Designing a minibinder against bacterial methylated-DNA--protein-cysteine methyltransferase

The target is bacterial methylated-DNA--protein-cysteine methyltransferase, or possibly one domain of it: MAAIRTEPPTHRLLAYACAQLEDYFAGRRQHFDLPLDLSRGTPFQQQVWTALLHIGWGETTRYGELAQQLGRPQASRAVGMAVGRNPLSIIVPCHRVLGAQGSLTGYAGGLDRKQDLLQREGVL

The starting binder is: MDEELLELAKKKLKENGPDEKILRLVKNFLEKGRIKDKKMLEDIIRIFIILYKYVKKEEEEEEKQ

The predicted pose of the binder on its target:
């Protein structure tokens, strides 16, 4: 017997994701370590979502700053649209992107969810 | 465990592709008691559904080899 499997891969990954989310909401985890498939997005969307992954727990950026980071300083509106299309809220931290002057603006899950996540992360 | 949140999870999973394995994982997650917001629970359920579909796609590709 070259290998023995006690659980299917599906159950193991989902259990791992569940544990990480529980730890995040309990305040014990600040970063997720999960396989992410962002290939549904356009190349531009994938660039935006990958950049979101670099915004650390307790940190924020603004749409204009993110556009500048991506080499497209005049595309903050397009960046905002891509951020709003994020397929994996919470894990890909679109809630950490703020509007001009730090305003809470633009979040596909609603501003109350964005505020809750930022409060949990010590930003608000 | 918040029974109102559990019933919402069952409803959302039925709407989006019910699978008893996903429901069991959601129940285990809810037993930890960290989520009290129904909208946040909807986000969590969406995450599980997306990850489940990702894993099922990987399993189907492995079986074709």
């Amino acid at each position: 017997m070259a290998a023995i499997r006690t659980e299917p891969p599906t159950h193991r990954l989902l259990a791992y994701a569940c544990a990480q989310l529980e730890d995040y909401f309990a305040g014990r985890r600040q970063h997720f370590d999960l396989p992410l498939d962002l290939s549904r997005g356009t190349p531009f969307q994938q660039q935006v979502w990958t950049a979101l992954l670099h915004i650390g727990w307790g940190e924020t950026t603004r749409y204009g700053e993110l556009a500048q980071q991506l080499g497209r300083p005049q595309a903050s509106r397009a960046v905002g649209m891509a951020v709003g299309r994020n397929p994996l809220s919470i894990i890909v931290p679109c809630h950490r992107v703020l509007g001009a002057q730090g305003s809470l603006t633009g979040y596909a899950g609603g501003l109350d969810r964005k505020q809750d996540l930022l409060q949990r992360e010590g930003v608000l | 465990m918040d029974e109102e949140l559990l019933e919402l999870a069952k409803k959302k999973l039925k709407e989006n592709g019910p699978d008893e394995k996903i429901l069991r994982l959601v129940k285990n997650f809810l037993e930890k008691g960290r989520i009290k917001d129904k909208k946040m629970l909807e986000d969590i359920i969406r995450i599980f559904i997306i990850l489940y579909k990702y894993v099922k796609k990987e399993e189907e590709e492995e079986e074709k080899q």

Every structure and outcome here comes from computational prediction rather than laboratory measurement.

Q: Trial 1 makes the binder substitutions K32R, I47D and Y52F. Lys32 touches target Glu22, Ile47 meets target Leu21, Leu88 and Ile91, and Tyr52 meets target Thr10 and Leu14. What happens?

A: The design ranks worse than the start, which remains the current lead. It cannot be placed reliably on the target. Burying aspartate among hydrophobic side chains is a likely cause, though it is not tested alone.

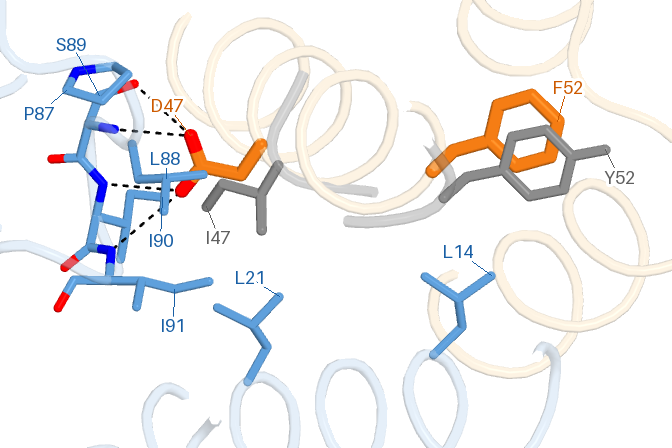
I47D and Y52F near target Leu14, Leu21, Leu88 and Ile91, with old side chains gray, new ones orange and target residues blue. Throughout, dashed lines are the polar contacts of just the one model drawn; some don't hold up in repeat predictions, and the text doesn't count them.

Q: Trial 2 combines R34E, I47F and E59L. Besides Ile47, this replaces loop residue Arg34, beside target Phe25, Ala26 and Arg28, and Glu59, which hydrogen-bonds to target Thr10. How does it fare?

A: It ranks worse and is dropped, with its binding position uncertain. Crowding at position 47 or lost hydrogen bonds could be responsible.

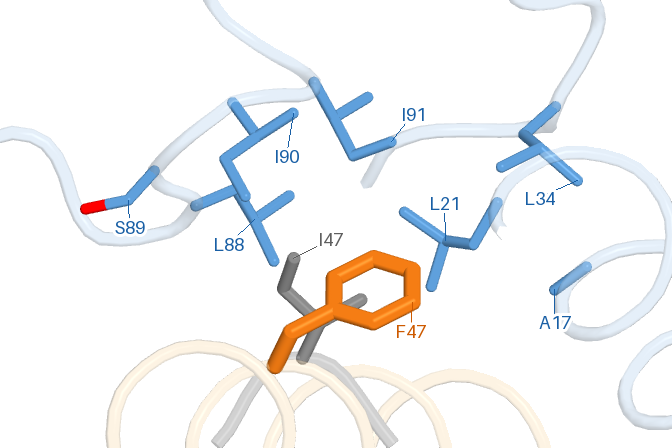
I47F among target Leu21, Leu34, Leu88 and Ile91.

Q: Trial 3 introduces I22T in helix 2 and K57R in helix 3. Neither old residue steadily touches the target. Does that matter?

A: The variant ranks better and becomes the current lead. Thr22 hydrogen-bonds to target His11 and touches target Leu14, while Arg57 forms a salt bridge with target Asp37, despite the target's nearby Arg40. Either new polar link may help.

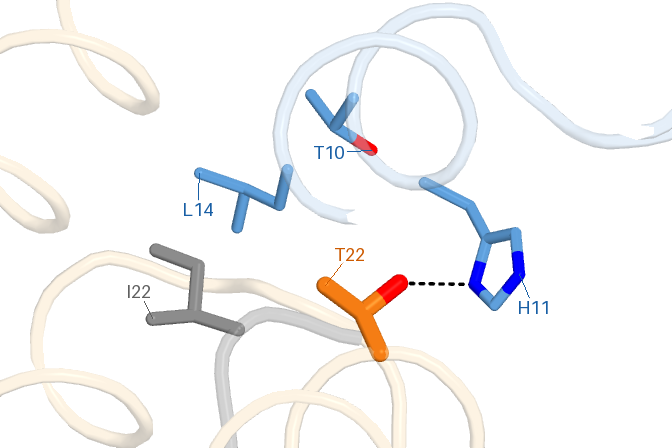
I22T near target His11 and Leu14, with the old binder laid onto the new pose.

Q: Trial 4 pairs D43R with I44M. Asp43 touches target Ser89 and salt-bridges to target Arg113, and Ile44 rests against target Phe25 and Ile90. What follows?

A: A far weaker binder is expected, so neither substitution stays. No dependable complex emerges. Arg43 probably turns attraction to the target's arginine into repulsion, though Met44 may contribute.

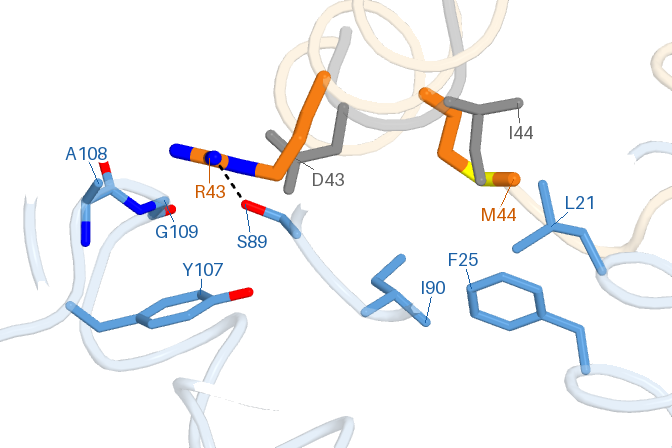
D43R and I44M near target Phe25, Ser89 and Ile90.

Q: Trial 5 makes only F29M, in helix 2, where Phe29 lies against target Cys18, Leu21 and Glu22. How does methionine compare?

A: It ranks worse, and the current lead stands. The binder's placement becomes unclear, suggesting that, in this sequence, a flexible chain cannot replace the ring's packing.

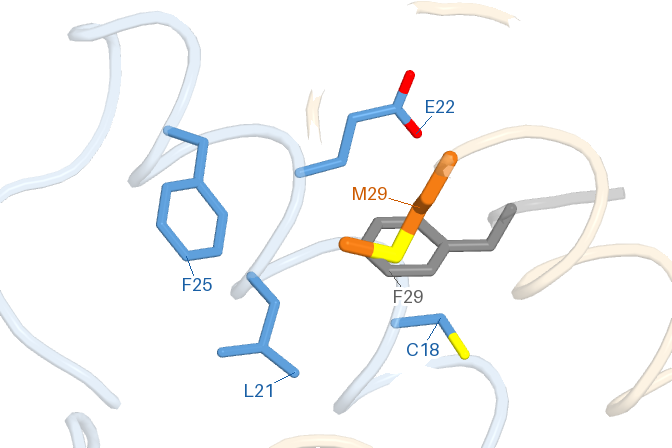
F29M beside target Cys18, Leu21, Glu22 and Phe25.

Q: Trial 6 is K21R. Lys21 touches target His11 and forms a salt bridge with target Glu7. What does arginine do?

A: The ranking is about the same, and lysine stays. Arg21 loses the histidine contact but keeps the salt bridge, so either positive side chain seems to serve.

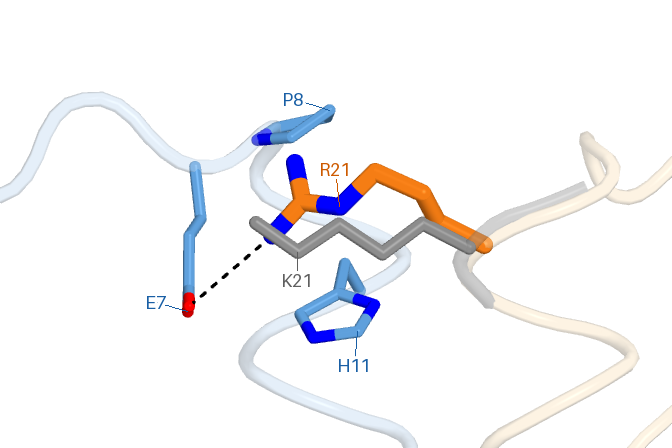
K21R near target Glu7 and His11.

Q: Trial 7 makes F48M and V55G in helix 3. Phe48 contacts target Leu14, Ala17, Cys18 and Leu21, and Val55 contacts target Pro9, Thr10 and Leu13. What is the result?

A: This design ranks better, and both substitutions carry forward. Met48 retains target Leu14, Ala17 and Cys18. Binder Gly55, Lys56 and Glu59 gain hydrogen bonds with target Thr10, and Tyr54 reaches target Leu13. Less bulk may let the helix settle closer.

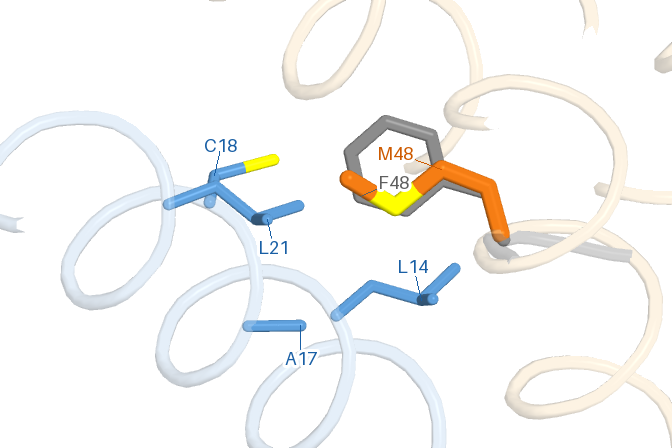
F48M beside target Leu14, Ala17, Cys18 and Leu21.

Q: Trial 8 is G33I, at the end of helix 2, where glycine has no consistent target contact. What does adding a side chain do?

A: It yields what is expected to be a stronger binder, now the current lead. Ile33 leans on target Glu22, probably extending the interface along that residue's carbon chain.

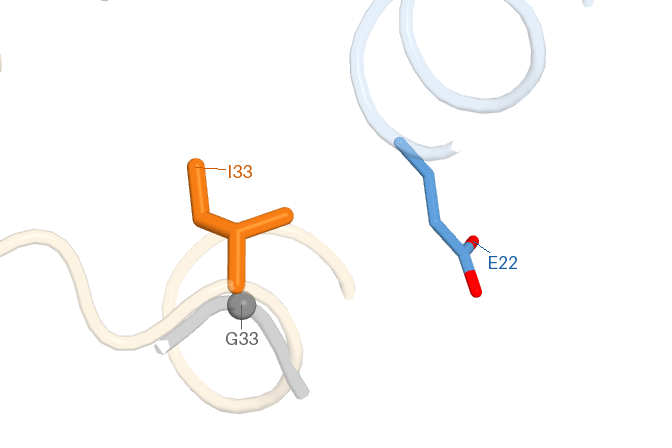
G33I beside target Glu22.

Q: Trial 9 combines I47S, L51V and G55F. Ile47 touches target Leu88, Ile90 and Ile91, Leu51 touches target Leu13, and the Gly55 backbone hydrogen-bonds to target Thr10. Where does it rank?

A: It ranks far worse and is discarded. The prediction finds no convincing arrangement. Smaller residues at 47 and 51 may leave hydrophobic gaps, while Phe55 may obstruct the backbone's approach.

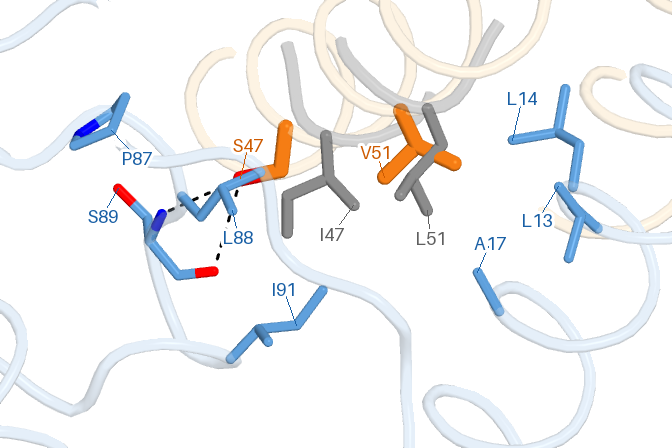
I47S and L51V near target Leu13, Leu88 and Ile91.

Q: Trial 10 makes M40V and I47Y. Met40 touches target Phe25, Ile90, Arg113, Asp116 and Leu117, and Ile47 still faces the target's Leu88 loop. What changes?

A: The ranking hardly moves, and neither is kept. Val40 retains only target Ile90 and Arg113, and Asp43 loses its salt bridge to that arginine as binder Asp37 gains one. Tyr47 contacts target Leu34, Leu88 and Ile91 and hydrogen-bonds to the target's Pro35 backbone. Gains and losses plausibly cancel.

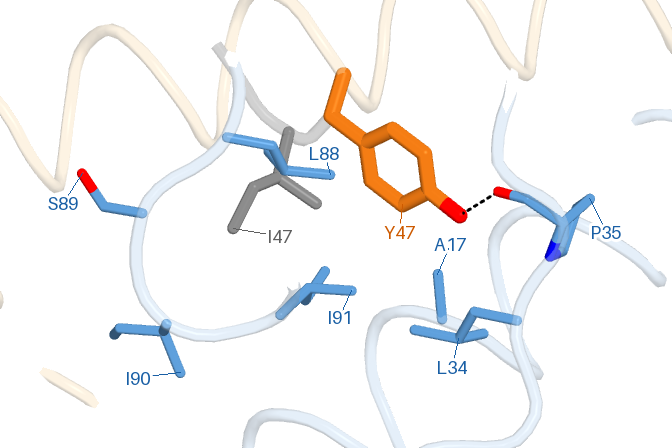
I47Y among target Leu34, Pro35, Leu88 and Ile91.

Q: Trial 11 brings T22Q, F29M and I50T. Thr22 hydrogen-bonds to target His11, Phe29 meets target Cys18, Leu21 and Glu22, and Ile50 meets target Leu88. How does the combination do?

A: It ranks better and takes over as the current lead. Gln22 touches target Leu14, while Met29 and Thr50 keep their predecessors' partners. Ile33 gains target Phe25, and Leu51 gains target Leu34 and Pro35. Since F29M alone ranks worse in trial 5, its effect appears to depend on the surrounding sequence.

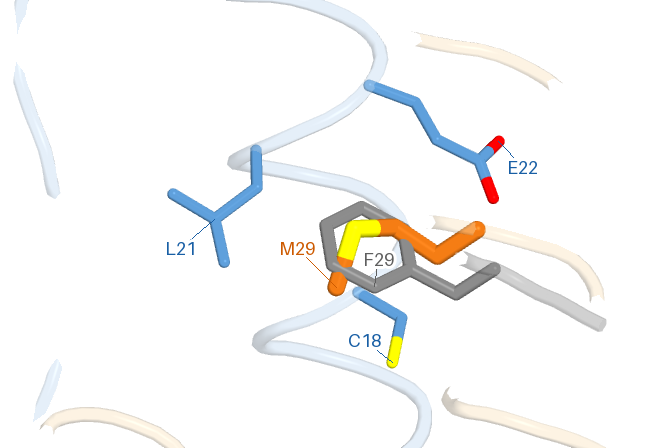
F29M beside target Cys18, Leu21 and Glu22.

Q: Trial 12 is M48K. Met48 sits against target Leu14, Ala17 and Cys18. How does similarly long lysine compare?

A: The binder is expected to be far weaker, so methionine stays. No reliable placement is found, probably because lysine's charge would be buried without a partner.

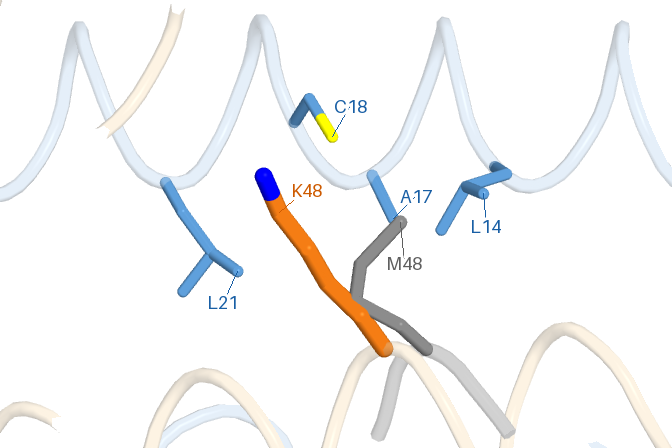
M48K facing target Leu14, Ala17 and Cys18.

Q: Trial 13 makes K32R alone. Lys32 touches target Glu22 and forms a salt bridge with it. Does the ranking shift?

A: It stays about level, and the current lead is unchanged. Arg32 makes the same interactions, suggesting that charge matters more than shape here.

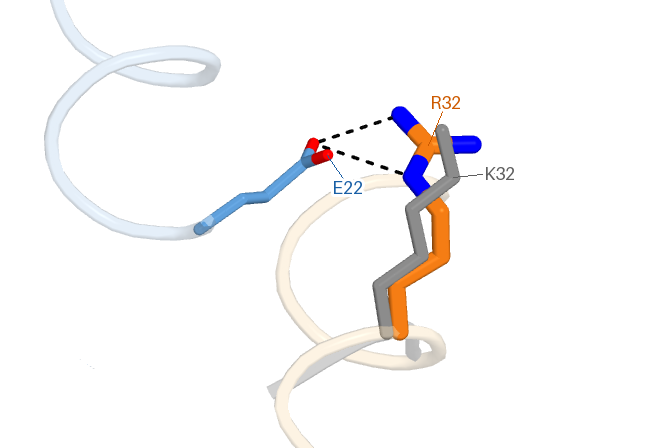
K32R beside target Glu22.

Q: Trial 14 pairs D37E with L51M. The binder's loop residue Asp37 only grazes target Arg113, while Leu51 contacts target Leu13, Leu34 and Pro35. What is the effect?

A: The design ranks about the same and is set aside. Both replacements keep the old contacts, as their similar chemistry would suggest. Added contacts from binder Ile47 and Tyr54 bring no evident benefit.

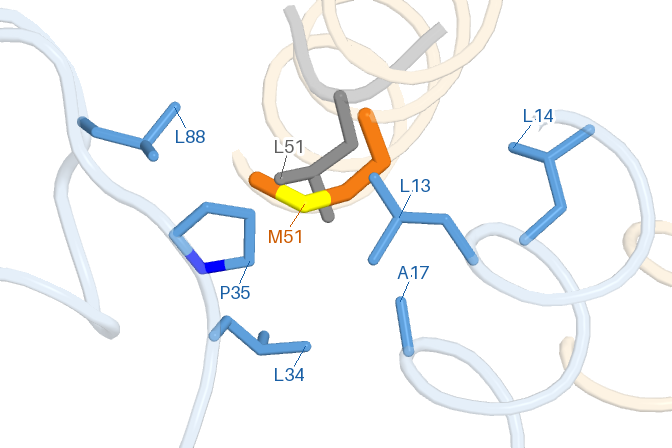
L51M near target Leu13, Leu34 and Pro35.

Q: Trial 15 combines K21R, L23V and E58L. Lys21 pairs with target Glu7 and touches target His11, while Leu23 and Glu58 have no regular target partners. What happens?

A: A stronger binder is expected, and all three carry forward. Arg21 keeps those interactions and adds a hydrogen bond to target His11, while Val23 and Leu58 make no steady contact. That bond may help, but K21R alone is neutral in trial 6, so the contacts do not fully explain the gain.

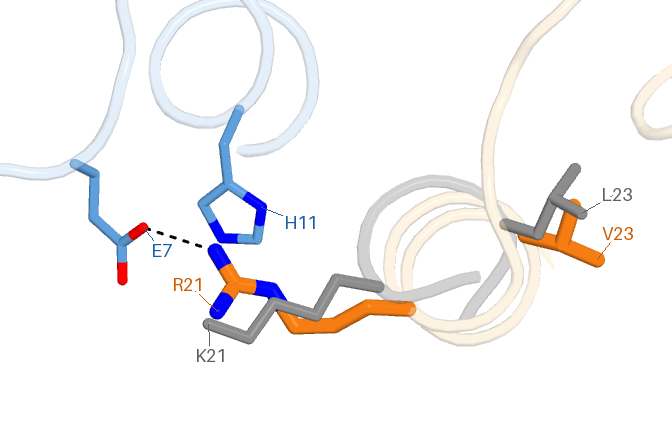
K21R and L23V, shown with target Glu7 and His11.

Q: Trial 16 makes D43I and Y52M. Asp43 touches target Ser89 and salt-bridges to target Arg113, and Tyr52 rests on target Thr10 and Leu14. How does it compare?

A: It ranks worse than the current lead and is dropped. Met52 keeps the same partners, and Ile43 touches target Ile90, Gly109 and Arg113. However, position 43 loses its salt bridge, and binder Lys39 loses its backbone hydrogen bond to target Arg113 and now sits near that like charge. These changes probably outweigh a new salt bridge from binder Asp37.

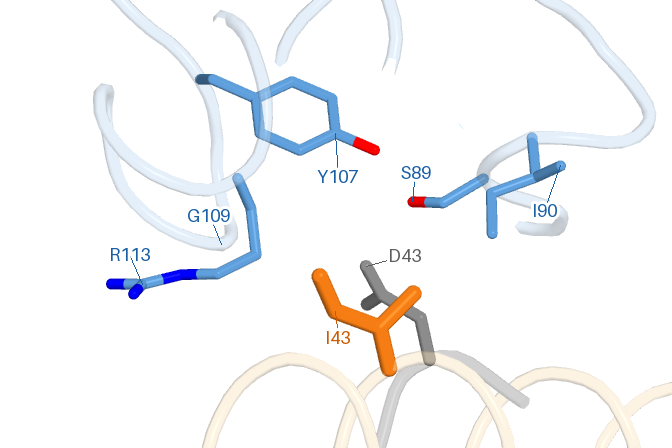
D43I near target Ser89, Ile90, Gly109 and Arg113.

The best design overall comes from trial 15 and ranks far better than the start: MDEELLELAKKKLKENGPDERQVRLVKNMLEKIRIKDKKMLEDIIRIMITLYKYGKRLEEEEEKQ

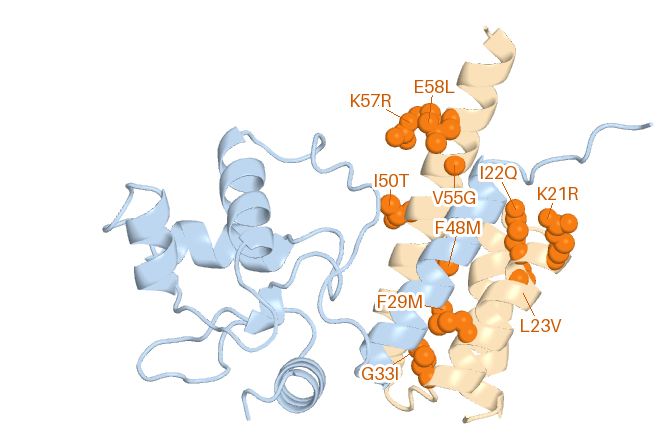
The final complex, with the target pale blue, the binder pale orange and side chains that differ from the start as orange spheres.

This design carries K21R, I22Q, L23V, F29M, G33I, F48M, I50T, V55G, K57R and E58L. The predictions favor a hydrophobic center on the binder: Leu25, Met29, Ile33, Ile44 and Met48 along the target helix from Leu14 to Phe25, Met40 and Ile47 against target Ile90 and Ile91, and Leu51 against target Leu13, Leu34 and Pro35.

Around that center, they favor complementary charges, with positive binder residues at 21, 32 and 57 facing target Glu7, Glu22 and Asp37, and a negative one at 43 facing target Arg113. Binder Gly55 and Glu59 appear to suit hydrogen bonding with target Thr10. The clearest thing to avoid is lysine at binder position 48. Combined substitutions also argue against small polar residues at 47, phenylalanine at 55 and removing the negative charge at 43.